# Antibody Fv variants against a hydrolase family 17 protein from Musa troglodytarum

Target sequence: MDFFSKIGSPFYINAYPFLAYKSDPDHIDNNYALFRSNAGIHDAKTGLHYDNMFDAQIDAVYAALEATGYGKMEVRVSETGWASGGDENQAGATVQNARTYNFNLRKRLFKKKGTPRRHDGQRWWSRLIFCFV

Starting Fv, numbered sequentially along each chain: VH: QVQLVQSGAEVKKPGSSVKVSCKASGGTFSNLEISWVRQAPGQGLEWMGRIYPLLGIPNYAQKFQGRVTITADESTSTAYMELSSLRSEDTAVYYCASHNFLLPLGPRGFDIWGQGTMVTVSS VL: DIQMTQSPSSLSASVGDRVTITCRASQGVSYYLAWYQQKPGKAPKLLIYDADSLETGVPSRFSGSGSGTDFTFTISSLQPEDIATYYCQQSYSTPLTFGGGTKVEIK

Backbone model:
Amino acid sequence: MDFFSKIGSPFYINAYPFLAYKSDPDHIDNNYALFRSNAGIHDAKTGLHYDNMFDAQIDAVYAALEATGYGKMEVRVSETGWASGGDENQAGATVQNARTYNFNLRKRLFKKKGTPRRHDGQRWWSRLIFCFV
Amino acid sequence: QVQLVQSGAEVKKPGSSVKVSCKASGGTFSNLEISWVRQAPGQGLEWMGRIYPLLGIPNYAQKFQGRVTITADESTSTAYMELSSLRSEDTAVYYCASHNFLLPLGPRGFDIWGQGTMVTVSS
Amino acid sequence: DIQMTQSPSSLSASVGDRVTITCRASQGVSYYLAWYQQKPGKAPKLLIYDADSLETGVPSRFSGSGSGTDFTFTISSLQPEDIATYYCQQSYSTPLTFGGGTKVEIK
């Protein structure tokens, strides 16, 4: 089944700020990945400001859809999470960080605010699958 | 770290097609934006188009619209560029180049390049 | 399409000289400009992204500046290994476009 057969339905992605943080913990702000207070990232091309990585990852997919002619397609997150432990090579994988991520994500979803690119009446959150250890 | 490895050099006749592969390893293929850039001998760099493997949607530069097809295969972590109706002017080195578009703190330029594939079009 | 006009097309300089290359966009590209180094027979190498951000592992003698339409790339003290062709590239809008290149040689 190709992408064109999915037009008119939501596009589901897995979004993992944890995996981004783990891949480069020395240069990725832990606070930005965990929805905590931080300086954020300003996207001069769009004029949008991002105070967390989760929204930025979703909006990167929206930007790619717009650039390819599918800007009206809804994006939904089917899977996200933060590892609470595991192998010794999992930077940032702690019970505290997993709890922080889950709490801040839930708080954000209850607000139904959406992302900077899809704000005000165009918020599209439907279903999340959490992966915790 | 992501690496891009391309298929080998090809010699083609005018009017035929060429399909160049670009295999990604060492990262998550669906997080990449993959572009194709060519360089004729002694000339500059020319962007041909791109694909977001996550979406399976390509964009093409207008110059190549109708002759180029860019595809991606998630199961093999491989992107392809096919150029049809080849002319002698299509003799060039063809590069795949990428960046991770889901890392907004990362570089916005092509920080990862394949080694290049020489395509020679001659009769 | 956004045309990238790069100058000079070639230059020769001595080891230790300051080298400056300019790149002008036909439309504003904000900070979405990259600089690449290409040595003969090799793929281009990213040196600078977002107009002025140095890529990891790139020597500090390389720098970039500018925004909008006018951009500058500088090698503060030219080294023998800097013999290459340098390209600017905008990523503000598709099609992504490159400058015509600047060939840098040692006198």

All structures and effects on binding described here are computed predictions, not laboratory measurements.

## 1. VL Y92F

For the VL Y92F candidate, predicted affinity stays about level with the starting design, which remains the current lead. In CDR-L3, Y92 lies against target K45 and hydrogen-bonds to it through its own backbone, whereas F92 keeps no steady contact. VH L105 also leaves target I28 and I41, while VH L54 gains target V61. These shifts do not readily explain the level result.

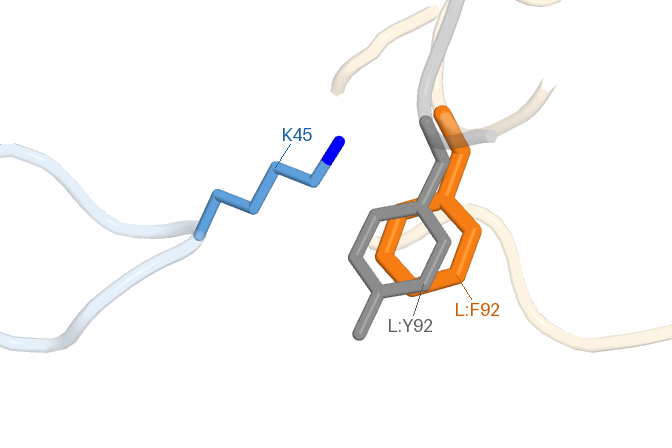
VL Y92F near target K45, with the old side chain in gray, the new one in orange and the target in blue. Only one of the repeated predictions is pictured each time, with dashes for its possible hydrogen bonds; the description keeps to bonds found in a majority of the models.

## 2. VH L103Y/VL S91E

Once VH L103Y/VL S91E is made, the Fv is expected to grip the target more tightly, and both mutations are carried forward. Position 103 in CDR-H3 rests on helical target A20 with either side chain. Position 91 in CDR-L3 only grazes target K45 before and after, although glutamate may complement that lysine's charge. VH L105 trades target I28 for D43 and Y50, VH P104 leaves target A56, and VH N59 loses its hydrogen bond to the target A67 backbone. The pair gives no way to divide the credit.

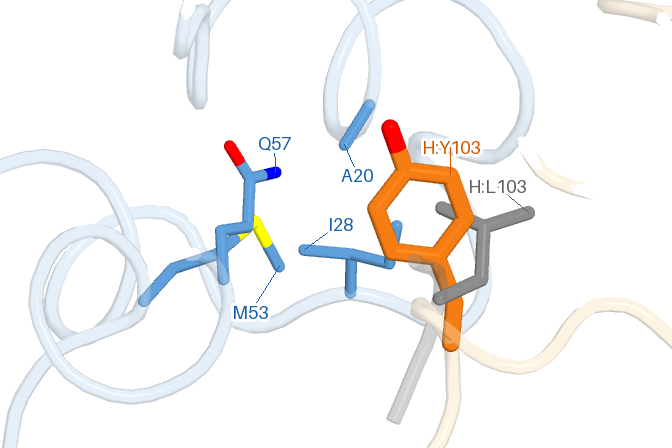
VH L103Y with target A20, I28, M53 and Q57.

## 3. VL Y31F

In terms of binding, VL Y31F presumably leaves the Fv on par with the current lead, and it is not retained. Neither aromatic residue makes a steady target contact from this CDR-L1 position, so the hydroxyl appears dispensable here.

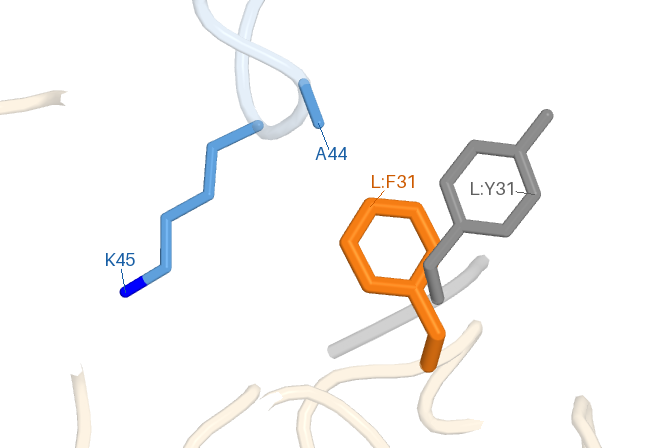
VL Y31F with target A44 and K45.

## 4. VH I57N/VL Y32I

With VH I57N/VL Y32I in place, modelled binding stays about level, and the current lead stands. In CDR-H2, I57 lies against target F3, T68 and Y70. Asparagine exchanges F3 for target M1, which VH L55 also reaches, and adds a hydrogen bond to T68. In CDR-L1, I32 still touches target K45 but cannot reproduce the tyrosine's hydrogen bond to its backbone. The mutations may each be neutral or may offset one another.

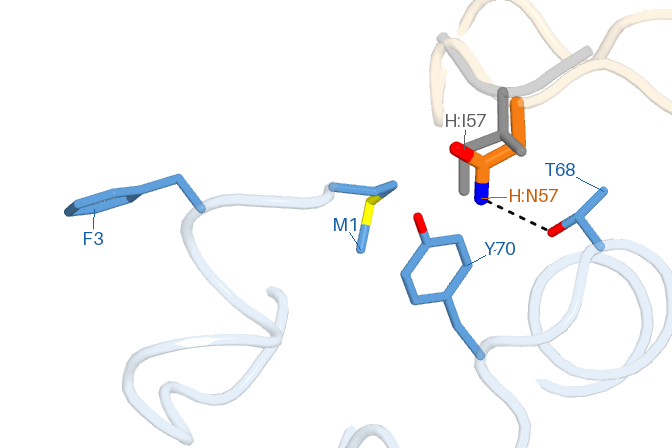
VH I57N with target M1, F3, T68 and Y70.

## 5. VH P104A

Predicted affinity following VH P104A turns out higher, and this candidate becomes the current lead. The CDR-H3 proline has no steady contact, and alanine only brushes target A60, so direct contact explains little. Neighbouring VH L105, however, gains contact with I41 on a target strand. Removing proline's backbone constraint plausibly lets the loop settle more favorably.

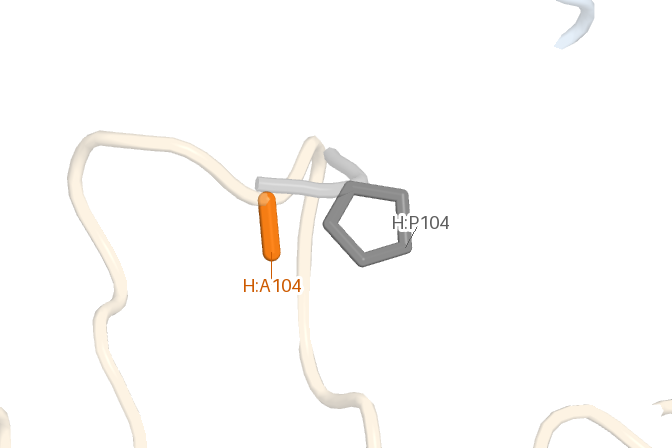
VH P104A, with no target residue close enough to be drawn.

## 6. VH L105T/VL Y32A

VH L105T/VL Y32A improves predicted binding, and both mutations join the current lead. In CDR-H3, L105 touches target I41, Y50 and A56. Threonine gives up A56, but its methyl and hydroxyl groups suit a partly polar site: it retains I41 and Y50 and hydrogen-bonds to target Y32.

On the binder, shortening VL Y32 to alanine removes its contact with target K45. Meanwhile, VL S30 gains a hydrogen bond to the target A44 backbone, and VH Y103 reaches target L19. The smaller side chains may allow closer seating, though their separate contributions are unresolved.

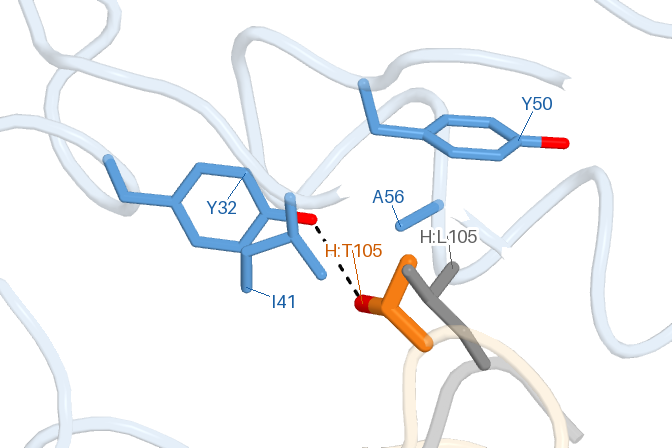
VH L105T with target Y32, I41, Y50 and A56.

## 7. VH I57V/F101L

For the VH I57V/F101L candidate, predicted affinity falls sharply, and the current lead is kept. I57 normally covers target F3, T68 and Y70, while F101 in CDR-H3 sits over helical target A60. The variant yields no reliable binding pose. Both replacements are hydrophobic but smaller, so lost surface coverage is a possible cause, and either mutation could be responsible.

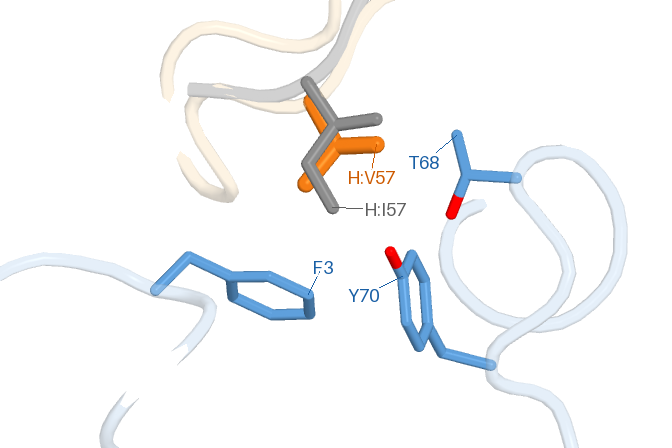
VH I57V with target F3, T68 and Y70.

## 8. VH L55E

Once VH L55E is made, the Fv is predicted to hold the target far more loosely, and the mutation is discarded. From CDR-H2, L55 nestles among target F3, F11, A64 and L65, a nonpolar patch formed by helices and a strand. With glutamate, the Fv cannot be placed with confidence. Burying a carboxylate there without a compensating partner is probably costly.

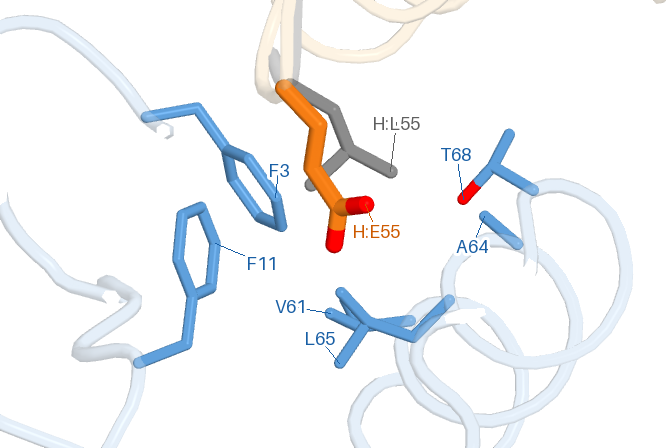
VH L55E laid onto the earlier design's pose, with target F3, F11, A64 and L65 among the surrounding residues.

## 9. VH N31S

VH N31S presumably makes the Fv a comparable binder to the current lead, which stays unchanged. Neither residue at this CDR-H1 position engages the target steadily, consistent with a peripheral role. VH Y103 loses contact with target Q57 at no evident cost.

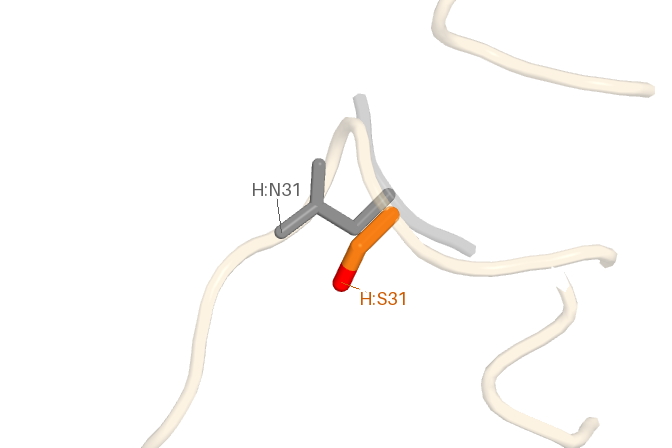
VH N31S, with no target residue near enough to be shown.

## 10. VL A32Y/E91S

With VL A32Y/E91S in place, computed binding falls steeply, so these two reversions to the starting residues are dropped. Unlike alanine, the restored VL Y32 lies along target K45 and hydrogen-bonds to its backbone and to target D43. VL S91 lacks the glutamate's glancing contact with K45.

In CDR-H3, VH T105 loses both its hydrogen bond to target Y32 and its contact with target Y50, and VH P107 leaves target K45. The bulky tyrosine may gain local contacts at the expense of CDR-H3 seating, but loss of the negative charge could also matter.

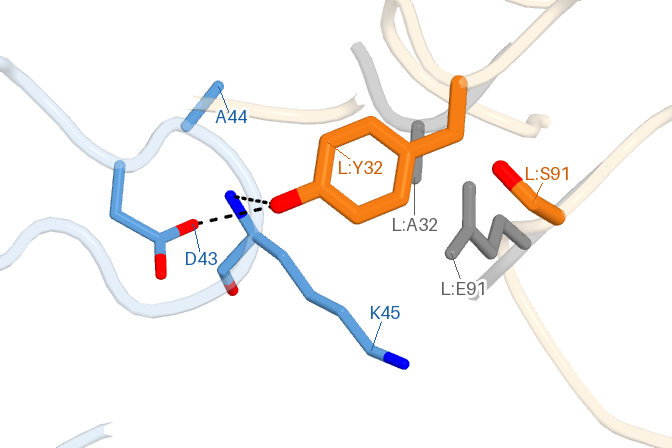
VL A32Y/E91S with target D43, A44 and K45.

## 11. VL S30D

Predicted affinity following VL S30D turns out much lower, and serine is retained. In CDR-L1, S30 hydrogen-bonds to the backbone of A44 in a target loop, whereas aspartate merely skims A44 and K45. VH T105 also loses target Y32 and Y50, and VH Y103 loses target L19. A small, neutral hydroxyl probably fits this backbone better than a carboxylate and may help hold the wider interface in register.

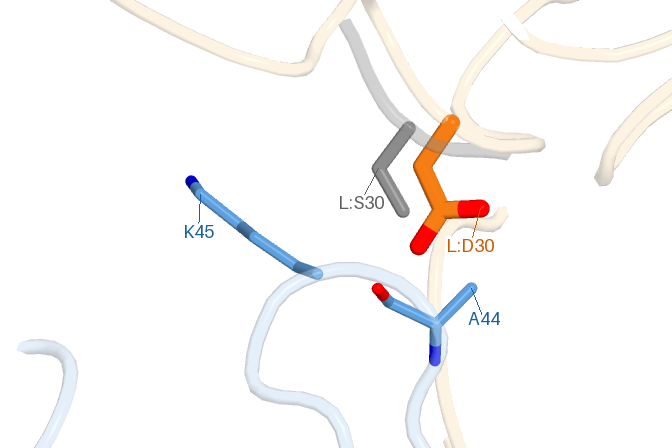
VL S30D with target A44 and K45.

## 12. VH F101W

VH F101W greatly weakens predicted binding and is not adopted. Phenylalanine lies over target A60, whose small side chain leaves room for a ring to approach the helix. Tryptophan gives no dependable pose. Its larger indole may not fit that space, which suggests that aromatic character alone is insufficient.

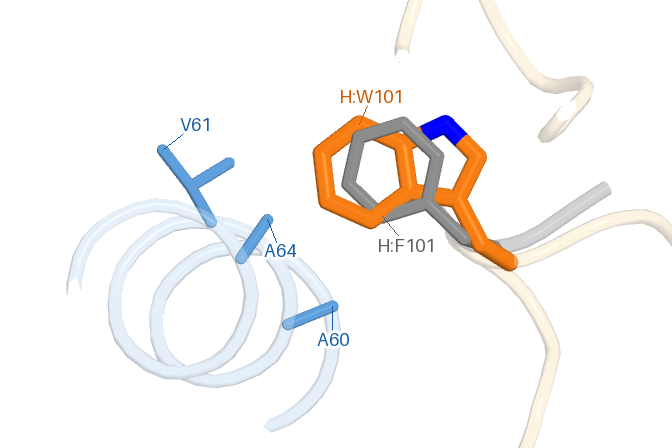
VH F101W with target A60, V61 and A64.

## 13. VH Y103H

For the VH Y103H candidate, predicted affinity falls, and the current lead keeps its tyrosine. Y103 spans the helical target residues L19, A20 and Q57, while histidine retains only A20. A new hydrogen bond from the VH L102 backbone to target Q57 apparently does not compensate. The smaller, more polar ring probably covers this surface less well.

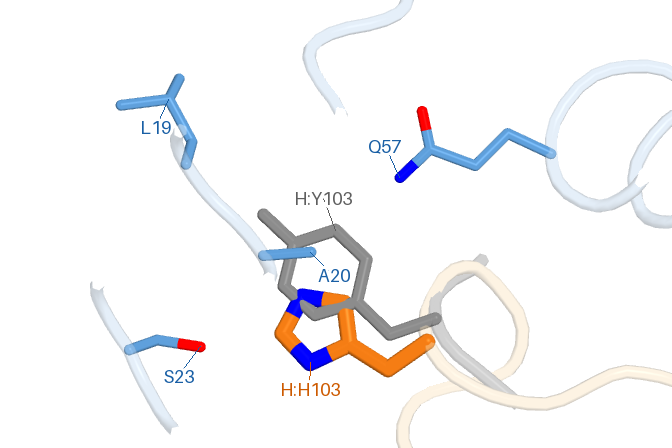
VH Y103H with target L19, A20, S23 and Q57.

## 14. VH Y103L

Once VH Y103L is made, the Fv is expected to grip the target far less tightly, and the reversion is set aside. Leucine keeps target A20 but misses L19 and Q57. VH T105 also loses its hydrogen bond to target Y32 and its contact with target I41. This single mutation shows that tyrosine matters in the current lead. The milder loss with histidine suggests that a flat ring helps support the loop, with tyrosine adding reach.

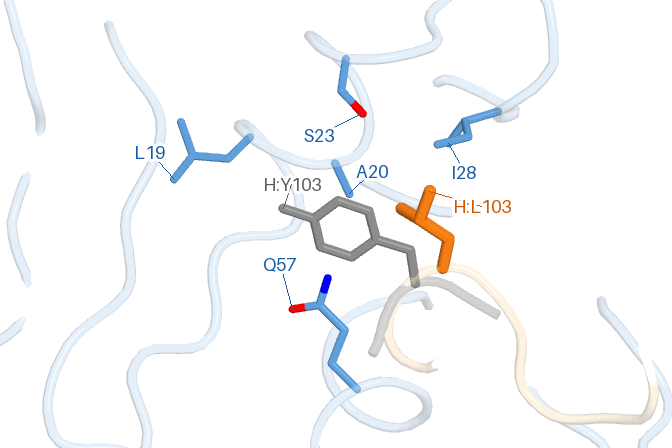
VH Y103L with target L19, A20, S23, I28 and Q57.

## 15. VH L55Y/VL T56D

VH L55Y/VL T56D presumably makes the Fv a far poorer binder than the current lead, and neither mutation is kept. VH L55 occupies the target patch of F3, F11, A64 and L65, while VL T56 in CDR-L2 touches H27 in a target loop. No convincing pose emerges for the variant. Tyrosine may be too bulky for the leucine site, but an effect of the new aspartate cannot be excluded.

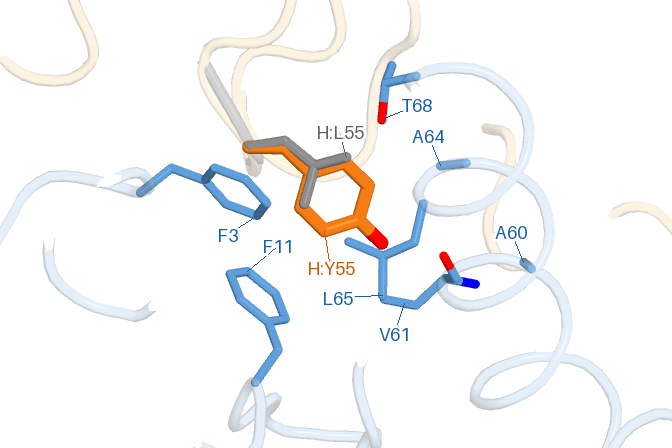
VH L55Y laid onto the earlier design's pose, with target F3, F11, A64 and L65 among the nearby residues.

## 16. VH F101S

With VH F101S in place, modelled binding drops sharply, and the current lead stands. Serine removes the ring that covers target A60, and no trustworthy pose is found. Together with the tryptophan result and the leucine-containing double mutant, this points to a site that needs a nonpolar surface of roughly phenylalanine's size and shape.

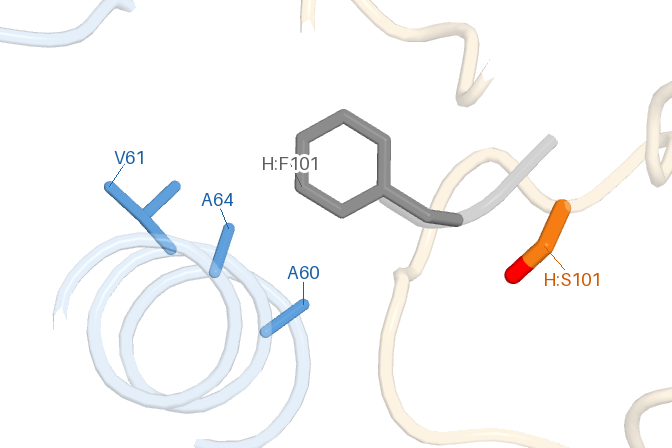
VH F101S laid onto the earlier design's pose, with target A60, V61 and A64.

## Final design and target preferences

The best design overall is candidate 6, which carries VH L103Y/P104A/L105T and VL Y32A/S91E. It is predicted to bind far better than the starting Fv, with moderate confidence in the modelled interface.

Final sequence: VH: QVQLVQSGAEVKKPGSSVKVSCKASGGTFSNLEISWVRQAPGQGLEWMGRIYPLLGIPNYAQKFQGRVTITADESTSTAYMELSSLRSEDTAVYYCASHNFLYATGPRGFDIWGQGTMVTVSS VL: DIQMTQSPSSLSASVGDRVTITCRASQGVSYALAWYQQKPGKAPKLLIYDADSLETGVPSRFSGSGSGTDFTFTISSLQPEDIATYYCQQEYSTPLTFGGGTKVEIK

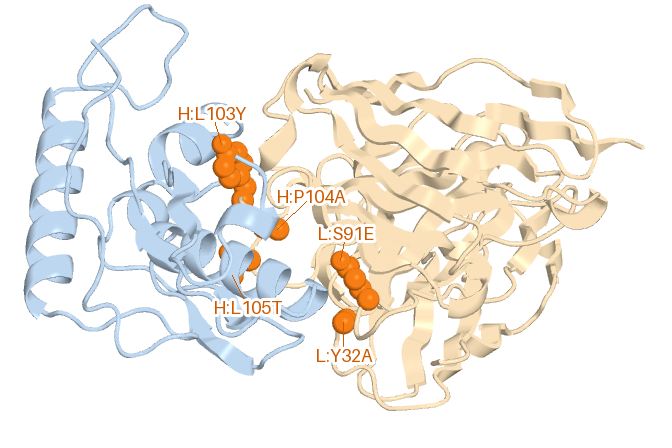
The final complex, with the target in pale blue, the binder in pale orange and side chains that differ from the start as orange spheres.

The predictions favor closely fitted nonpolar side chains over the target's helices. VH L55 suits the patch around target F3, F11, A64 and L65, flanked by VH Y52, L54 and I57, although a candidate with asparagine at 57 is tolerated. CDR-H3 does best with phenylalanine at 101 over target A60, tyrosine at 103 across target L19, A20 and Q57, and alanine instead of proline at 104.

Elsewhere, the predictions favor small hydroxyl groups: VH T105 beside target Y32, I41 and Y50, and VL S30 at the target A44 backbone. VL A32 and E91 are best kept together near target K45, since their effects are never separated. Changes to avoid include a negative charge at VH 55 or VL 30, a much larger or smaller residue at VH 101, and a shorter one at VH 103. Extra local hydrogen bonds are not enough for tighter predicted binding when CDR-H3 loses its own contacts.